The target was the ion channel protein Tsx from Fusobacteriia.

Target sequence: MRKALLGLTLLTTGLVANAEHYSQDINKNDDLFFNFKIMHGEDQKNPFGQQDDTYLELEFGGRKGILDLYGYVDLKNFAGSTDDDSYGGDNFFAEIKPRFSIDGMTGKDLSIGPFKEWYISTWIKAGDSGAFGGLWHNGIGLGTDVEVPWFGTTGLSLLSTYKREDFGSSAEGHWDGYSLQWNWFKPLHFFENGSFVSYQGYVTYDFGADKIAEDAGRTKDSLQWYNGIYWHNSDWAIGYGLKVFNNMANFDDGSSATGVKQETSGVGHYFDIGYKF

Starting minibinder sequence: GLYLLVFQDEDDPDDFEIEVIDDTDDGEEVVLTVDYNAEKDPDLASAIVQVGKDDAAVEIIKDDDGRYLTVNLYKITKQGRLYFLDEVRVRLN

In silico complex, binder last:
């Protein structure tokens, strides 16, 4: 006969005595984060950008009520001089992806098979691109959390995009193209010292950009696919990422039609150290 | 929510069964079971299981002087945050 050994937590640790029941209640999923990161990229395939760069990233978001938020701000060429700036002085990039839970707004469990929660997904992408124009894209569409067998729950969104600014392209001022976005975070192994290793990453597949593709040196579709292996504890994350690019940001790889020769396809390498607030 | 139950075998005081319990609308569900022997197994052990969108992780620590077994329960969120949820300490002698 086994004997339950419960309840010494009230005397030994107050935190354990108040452990929350993990709940299907949508409003109890609150989890906010802010990370300060130093990133070093090698062989990056961004348009107009430095291939090798050390940059700062302020990464933030989490879940609060109906809002599921992810975003970041990059300060490029952090350790360099103005002589090392990206083409035209573009050293700033921000991306914000708010998702608004339809399940939360309706108060209903809208899950269907592997699709566990539904969202109105939105997307803001903005960069400072001096001599070659600016970047400001907005997106809106439908998102969901997808349970992938043997792997876990991942985020998936399909958005229609508005190109407020796009490097002077024919798409500026138009709804043009769609974006399929997929992201994941999978703990692979938990260590006995309160640390763990994860596989984490994302895919952004932009397609159907008919207006952009009217311009020389621009493409209808674009792919970026990040694969990261990270070590974590409660305060830090350290990782390596491998990023696959195909015609990044709808710029045709190898073309000089935009005023510089673009290198927008290939594989880049990322080294990441972050502090978790 | 998620919490720990630790059972000690009445016939072999070094044998433990560690369970992670998810208290659901239909009652309590065991989402992870770890068998541990304080004599035979390493002083440090761990396990992890997916629960809903997040992961639950268990850490088992036999202290340096062999007097206590500490079992810790964590949640790892889809954003990589690590939350301490529960702890059970058992006197070994």
């Amino acid at each position: 006969m086994r004997k339950a050994l419960l309840g010494l937590t009230l005397l030994t640790t107050g935190l354990v005595a108040n452990a929350e029941h993990y709940s299907q209640d949508i409003n109890k999923n609150d989890d906010l984060f802010f990370n300060f990161k130093i990133m070093h990229g090698e062989d990056q395939k961004n348009p107009f950008g430095q291939q090798d760069d050390t940059y700062l990233e302020l990464e933030f978001g989490g879940r609060k009520g109906i809002l599921d938020l992810y975003g970041y701000v990059d300060l490029k060429n952090f350790a360099g001089s103005t002589d090392d700036d990206s083409y035209g002085g573009d050293n700033f990039f921000a991306e914000i992806k708010p998702r608004f839970s339809i399940d939360g707004m309706t108060g209903k469990d809208l899950s269907i098979g592997p699709f566990k929660e539904w969202y109105i997904s939105t997307w803001i992408k903005a960069g400072d691109s001096g001599a070659f124009g600016g970047l400001w894209h907005n997106g809106i569409g439908l998102g969901t959390d997808v349970e992938v067998p043997w792997f876990g729950t991942t985020g998936l969104s399909l958005l229609s995009t508005y190109k407020r600014e796009d490097f002077g392209s024919s798409a500026e001022g138009h709804w043009d193209g769609y974006s399929l976005q997929w992201n994941w975070f999978k703990p692979l192994h938990f260590f006995e010292n309160g640390s763990f290793v994860s596989y984490q990453g994302y895919v952004t597949y932009d397609f159907g950009a008919d207006k952009i593709a009217e311009d020389a040196g621009r493409t209808k579709d674009s792919l970026q696919w990040y694969n990261g292996i990270y070590w974590h504890n409660s305060d830090w994350a350290i990782g390596y990422g491998l990023k696959v690019f195909n015609n990044m940001a709808n710029f045709d790889d190898g073309s000089s039609a935009t005023g510089v020769k673009q290198e927008t396809s290939g594989v880049g390498h990322y080294f990441d150290i972050g502090y978790k607030f | 929510g998620l919490y720990l139950l630790v059972f000690q075998d009445e016939d072999d005081p070094d044998d433990f069964e560690i369970e992670v319990i998810d208290d659901t609308d239909d009652g309590e569900e065991v989402v992870l079971t770890v068998d541990y022997n304080a004599e035979k197994d390493p002083d440090l052990a761990s396990a992890i299981v997916q629960v809903g969108k997040d992961d639950a992780a268990v850490e088992i620590i036999k202290d340096d002087d062999g007097r206590y077994l500490t079992v810790n329960l964590y949640k790892i969120t889809k954003q990589g945050r690590l939350y301490f949820l529960d702890e059970v300490r058992v006197r070994l002698n």

All structures and binding outcomes described here were predicted by a model, not measured.

The first mutant carried T77→K, in strand 6 of the binder, and the model rated it far less likely to bind than the starting design. The threonine had only grazed target D31 and F185, yet with lysine the binder could not be placed reliably. Such light contacts did not explain so large a loss, although a long, charged side chain may have been hard to accommodate there.

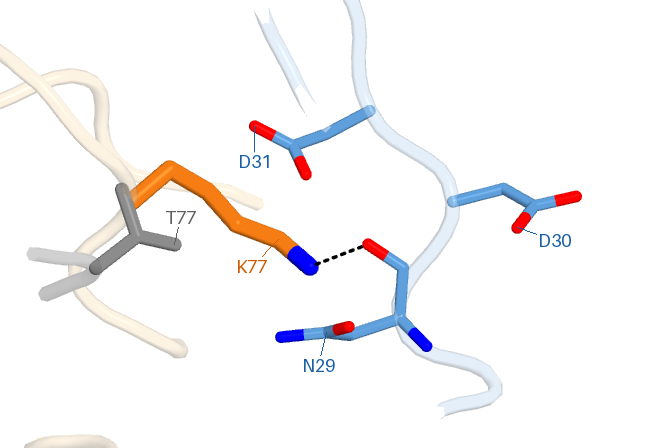
Binder T77→K near target N29, D30 and D31, with the old side chain gray, the new one orange and target residues blue. Throughout, dashed lines are the polar contacts of just the one model drawn; the description keeps to bonds found in a majority of the models.

K53→G, in a binder loop, also made binding far less likely in the prediction. The lysine had formed salt bridges with target E117 and D145 and rested against T153, despite the like charge of target R63 nearby. Glycine has no side chain to reach these partners, and no dependable complex emerged. The attraction to the acidic pair probably outweighed any repulsion from the arginine.

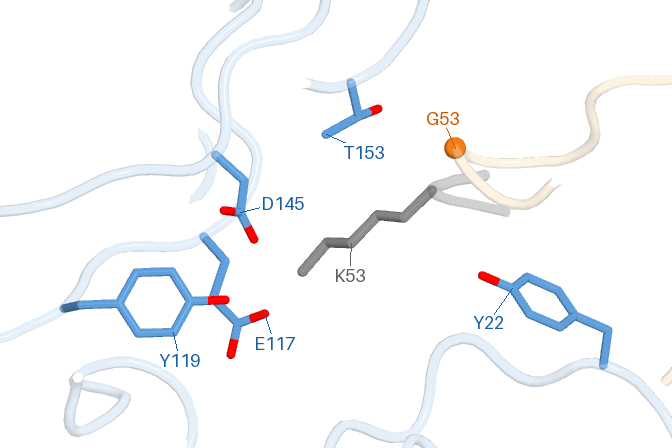
Binder K53→G, laid onto the earlier pose, with target Y22, E117, Y119, D145 and T153.

With F7→Y + L82→Y, the binder was much less likely to bind, by the model. In strand 1, F7 had lain against target R2, K3 and A4, while L82 in strand 7 had met target F190 and G194. Both mutations introduced a hydroxyl into a nonpolar position, and the second added bulk. The mutant's placement was uncertain, and neither change could be blamed alone.

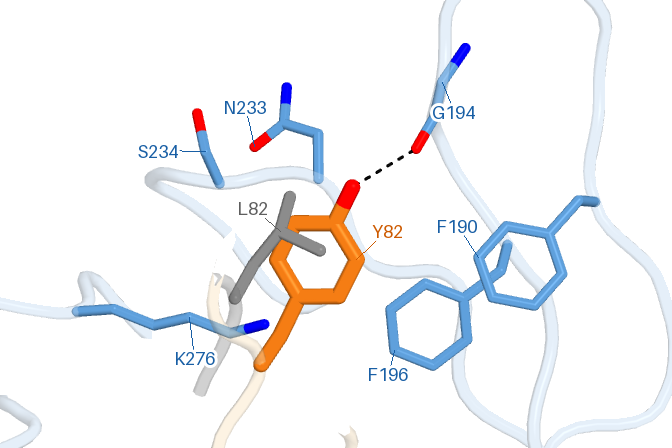
Binder L82→Y among target F190, G194, F196, N233, S234 and K276.

The model judged F84→Y + E87→K, both in strand 7, less likely to bind than the starting design. Binder F84 had touched target L15, whereas the tyrosine found no lasting partner, and position 87 had none with either charge. As the pose shifted, binder I48 moved from target P187 to H189, and binder E59 and K75 lost target E192 and Y22, respectively. The effects thus reached well beyond the mutated sites.

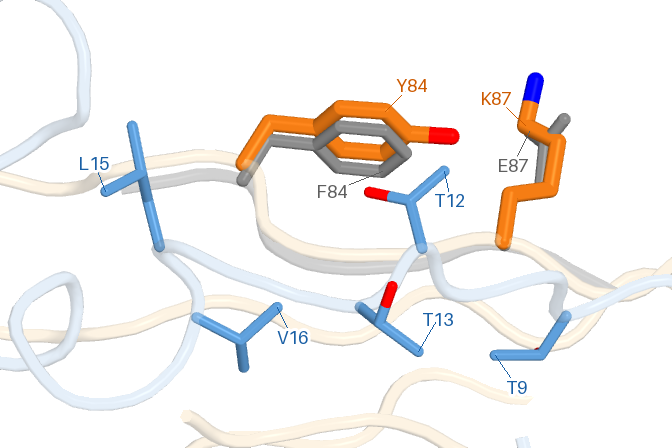
Binder F84→Y + E87→K with target T9, T12, T13, L15 and V16.

D86→H, in the same strand, left the predicted likelihood of binding about the same. The aspartate had rested on target A19, while the histidine only brushed target L11. In the adjusted pose, binder Q50 gained a hydrogen bond to target E147, but this brought no clear net benefit, and the starting design remained the best so far.

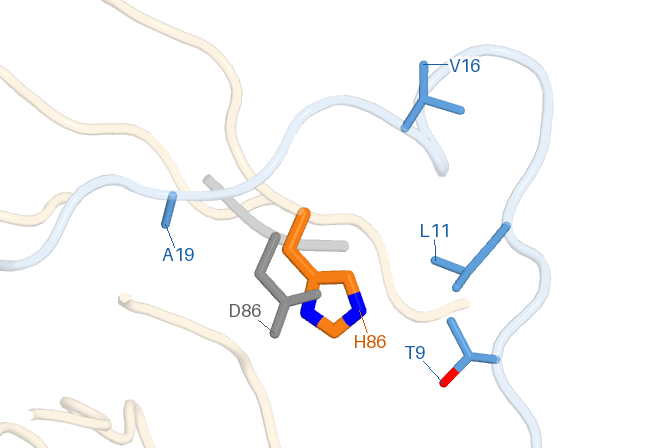
Binder D86→H with target T9, L11, V16 and A19.

The strand 7 pair L82→R + F84→I came out far less likely to bind. Binder L82 had contacted target F190 and G194, and binder F84 had contacted target L15, but the model found no convincing arrangement for their replacements. A charge in nonpolar surroundings was a plausible cause, though this mutant could not separate that from the loss of the aromatic ring.

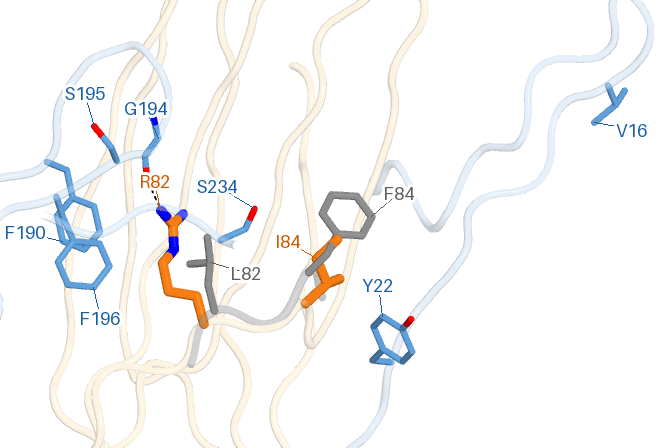
Binder L82→R + F84→I with target residues including V16, F190, G194 and F196.

F7→E made the binder more likely to bind, by the model, and gave a new best design so far. The phenylalanine's contacts with target R2, K3 and A4 disappeared, and the glutamate made no steady ones in their place. The pose shifted, and binder K75 lost target Y22. These contacts did not explain the gain, although an acidic side chain may have suited the basic residues at the target's N terminus.

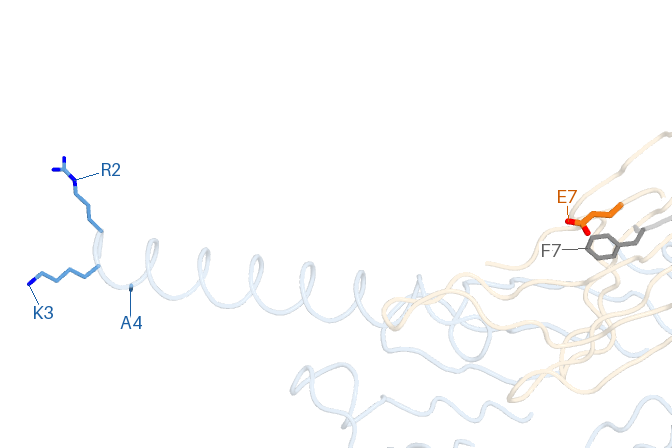
Binder F7→E beside target R2, K3 and A4.

On the design carrying E7, L82→R alone was predicted to be far less likely to bind. In this background the leucine sat against target F196, and with arginine the binder had no well-defined position. The arginine was therefore damaging without any change at binder position 84, probably because its charged group was costly to bury in a hydrophobic patch.

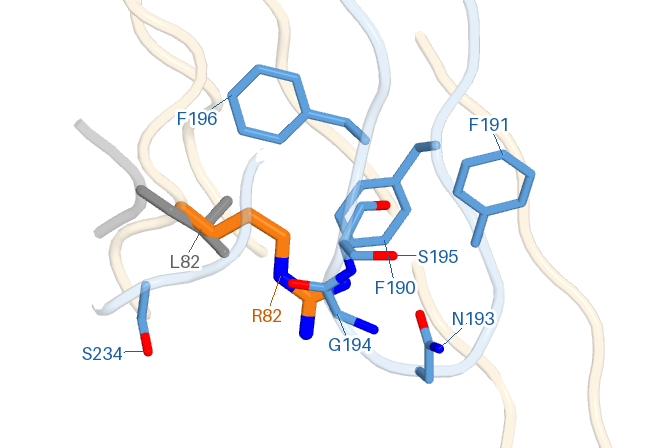
Binder L82→R, laid onto the earlier pose, with target residues including F190, G194 and F196.

L82→A likewise made modelled binding far less likely. Alanine is nonpolar but presumably too short to reach target F196 as leucine had, and again the complex was uncertain. Together with the arginine result, this suggested that the site needed both hydrophobic character and enough volume. Leucine was retained.

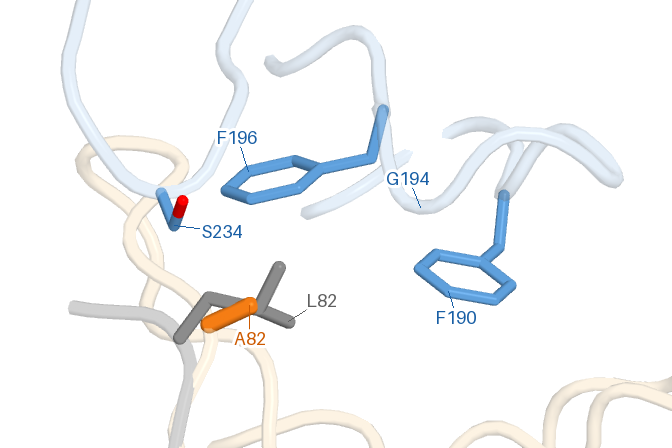
Binder L82→A, laid onto the earlier pose, with target F190, G194, F196 and S234.

The mutant D55→W, in strand 5, was more likely to bind according to the model, and the mutation was carried forward. Both side chains lay against target P187, so the partner stayed the same while the chemistry changed. A broad indole ring can stack on the nonpolar ring of proline, which probably made it a better match than a small carboxylate that prefers water.

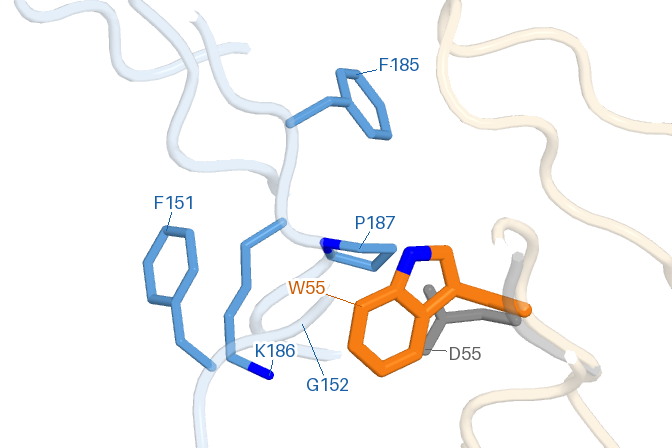
Binder D55→W with target F151, G152, F185, K186 and P187.

At the same position, W55→K left the binder far less likely to bind in the model's estimate. The ring that had covered target P187 was gone, and no reliable pose remained. Both charged residues tried here fared worse than tryptophan, pointing to a need for nonpolar surface. Lysine may also have been repelled by target K186.

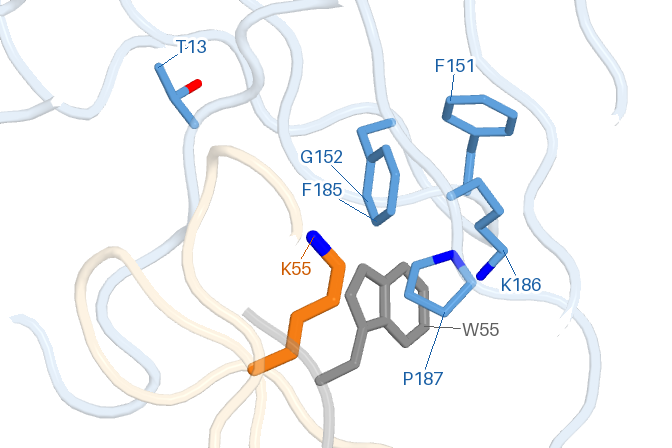
Binder W55→K with target residues including F185, K186 and P187.

K53→S + Y83→F was less likely to bind than the best design so far, by the model. Binder K53 had made its salt bridges to target E117 and D145 and a hydrogen bond to Y119, whereas serine scarcely reached D145. In strand 7, phenylalanine kept the tyrosine's contact with target D31 but lost the hydrogen bond. The shifted pose brought target D30 into a salt bridge with binder K75, but also near the like charge of binder D54. Either mutation could have contributed, though the result agreed with that of K53→G.

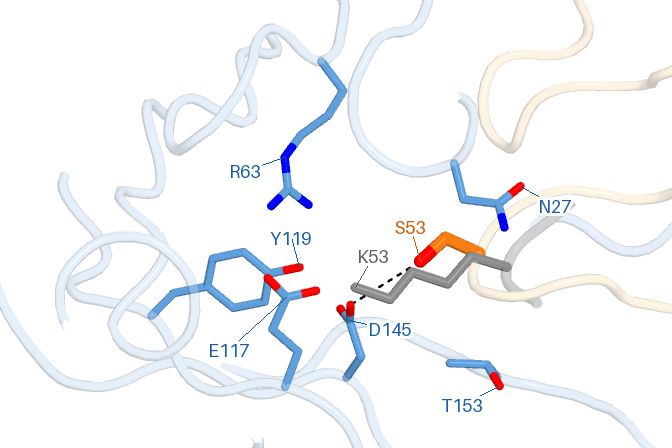
Binder K53→S with target N27, R63, E117, Y119, D145 and T153.

The model found D22→I + L44→Y more likely to bind, and both mutations were kept. In strand 4, L44 had touched target E192, while the tyrosine lay against both F191 and E192 and hydrogen-bonded to their backbone. In strand 2, D22 had grazed target I26, and the isoleucine had no steady partner. With the change in pose, binder L82 gained contact with target F190, binder S46 stopped packing against it, and binder K53 lost target N27. The tyrosine's hydrogen bonds offered the more obvious explanation, but neither mutation was tested alone.

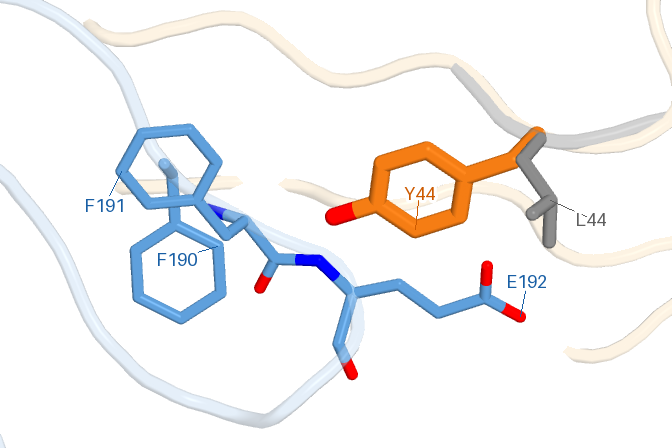
Binder L44→Y, with the old binder laid onto the new pose, beside target F190, F191 and E192.

E28→K, in strand 3, was about as likely to bind as the best design so far and was not kept. Neither side chain made a steady contact with the target in the model, although the pose shifted and binder S46 again rested on target F190. Reversing a charge outside the contact surface appeared to matter little.

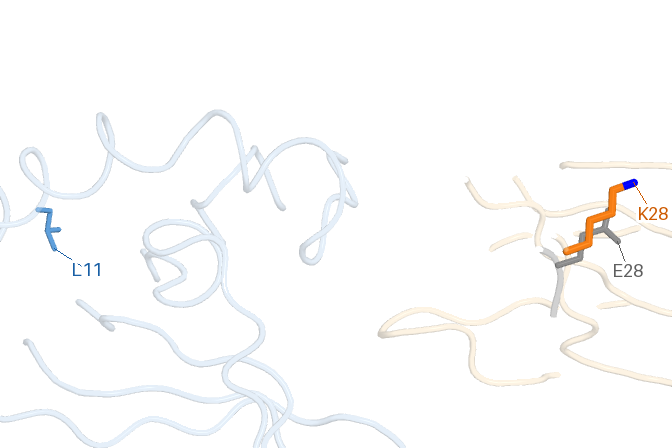
Binder E28→K with target L11.

L2→F + E10→W made no appreciable difference to the predicted chance of binding. Neither L2 in strand 1 nor E10 in the following loop held a steady target contact at this stage. The phenylalanine only skimmed target I26, and the tryptophan found no partner. Binder Q50 gained a hydrogen bond to the backbone of target T153 as the pose moved, but the pair was not carried forward.

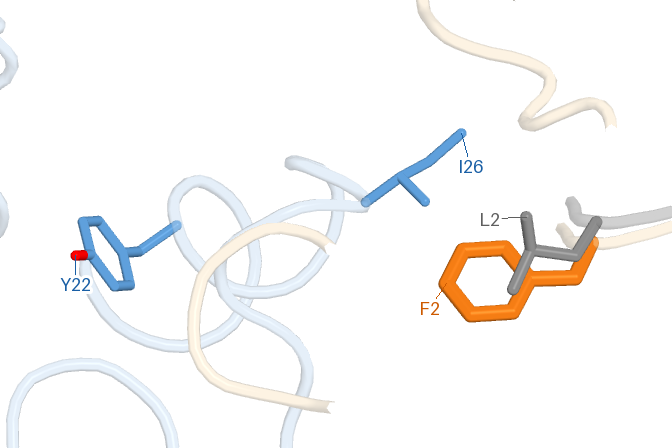
Binder L2→F near target Y22 and I26.

With E10→L + E59→T, the binder became more likely to bind, by the model, and this mutant became the best design so far. Unlike the glutamate, L10 lay against target R2 and A4 and formed a backbone-to-backbone hydrogen bond with R2. In strand 5, E59 had only brushed target F190, F191 and E192, whereas threonine settled against F190. Binder Y44 and Q50 also gained hydrogen bonds to the target backbone at F190 and T153, respectively. Leucine may have helped seat the loop, and threonine may have relieved repulsion from target E192, but their contributions could not be separated.

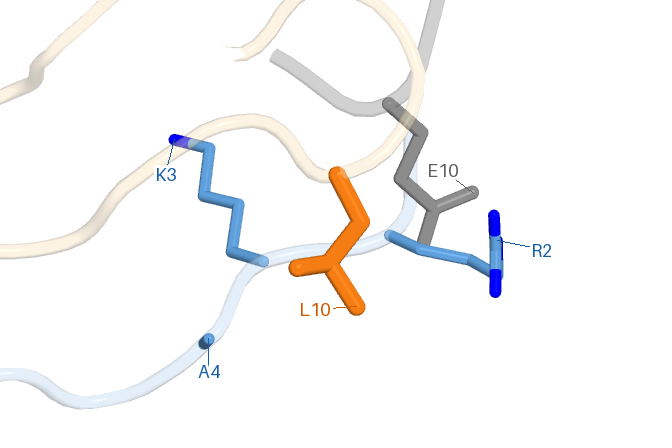
Binder E10→L beside target R2, K3 and A4.

I76→F + R81→E was rated far less likely to bind. In strand 6, phenylalanine touched the same target residues as isoleucine had: F185, P187, F190 and F196. In strand 7, glutamate kept the arginine's contact with target F33 but lost its hydrogen bond to the backbone of target F277. Binder W55 and K78 even gained contacts with target F185, so added contacts were no guarantee of improvement. Crowding by the larger ring, the lost hydrogen bond or the charge reversal could each have been responsible.

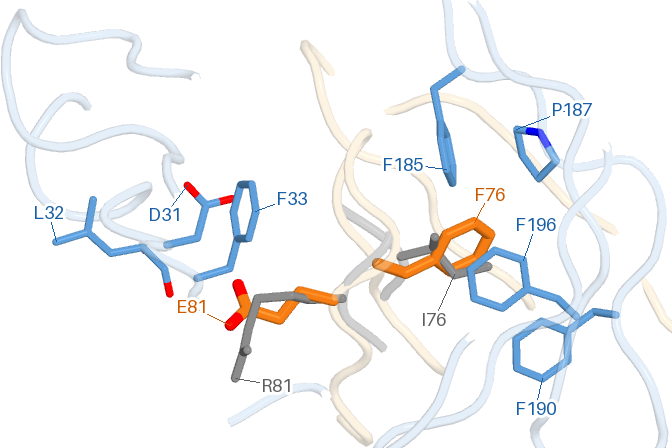
Binder I76→F + R81→E with target residues including F33, F185, P187, F190 and F196.

The best design overall combined F7→E + E10→L + D22→I + L44→Y + D55→W + E59→T. By the model, it was far more likely to bind than the starting design, and its interface was predicted with confidence.

Final sequence: GLYLLVEQDLDDPDDFEIEVIIDTDDGEEVVLTVDYNAEKDPDYASAIVQVGKDWAAVTIIKDDDGRYLTVNLYKITKQGRLYFLDEVRVRLN

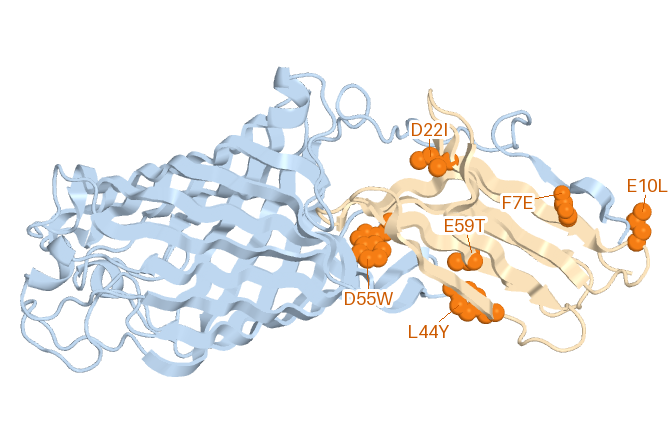
The whole final complex, with the target pale blue, the binder pale orange and side chains that differ from the start as orange spheres.

The predictions favored a binder that covered the target's hydrophobic patch of F185, P187, F190 and F196 with well-fitted nonpolar side chains. The clearest evidence supported tryptophan at binder position 55 and leucine at 82, with I48, Y74 and I76 completing the cover. Beside this patch, they favored lysine at binder position 53, paired with target E117 and D145. Binder Y44, hydrogen-bonded to the target backbone from F190 to E192, and the small, uncharged T59 also belonged to the preferred design, though each arrived with a second mutation. Along the target's N-terminal segment, binder V6, Q8 and L10 made backbone hydrogen bonds, and glutamate was preferred to phenylalanine at position 7, where it finally lay against target K3.

The predictions disfavored a charge at binder position 55, arginine or alanine at 82, lysine at 77, removal of the lysine at 53, and the combination I76→F + R81→E. Changing a charge or adding aromatic bulk where the binder scarcely met the target, as in E28→K and L2→F + E10→W, brought no predicted benefit.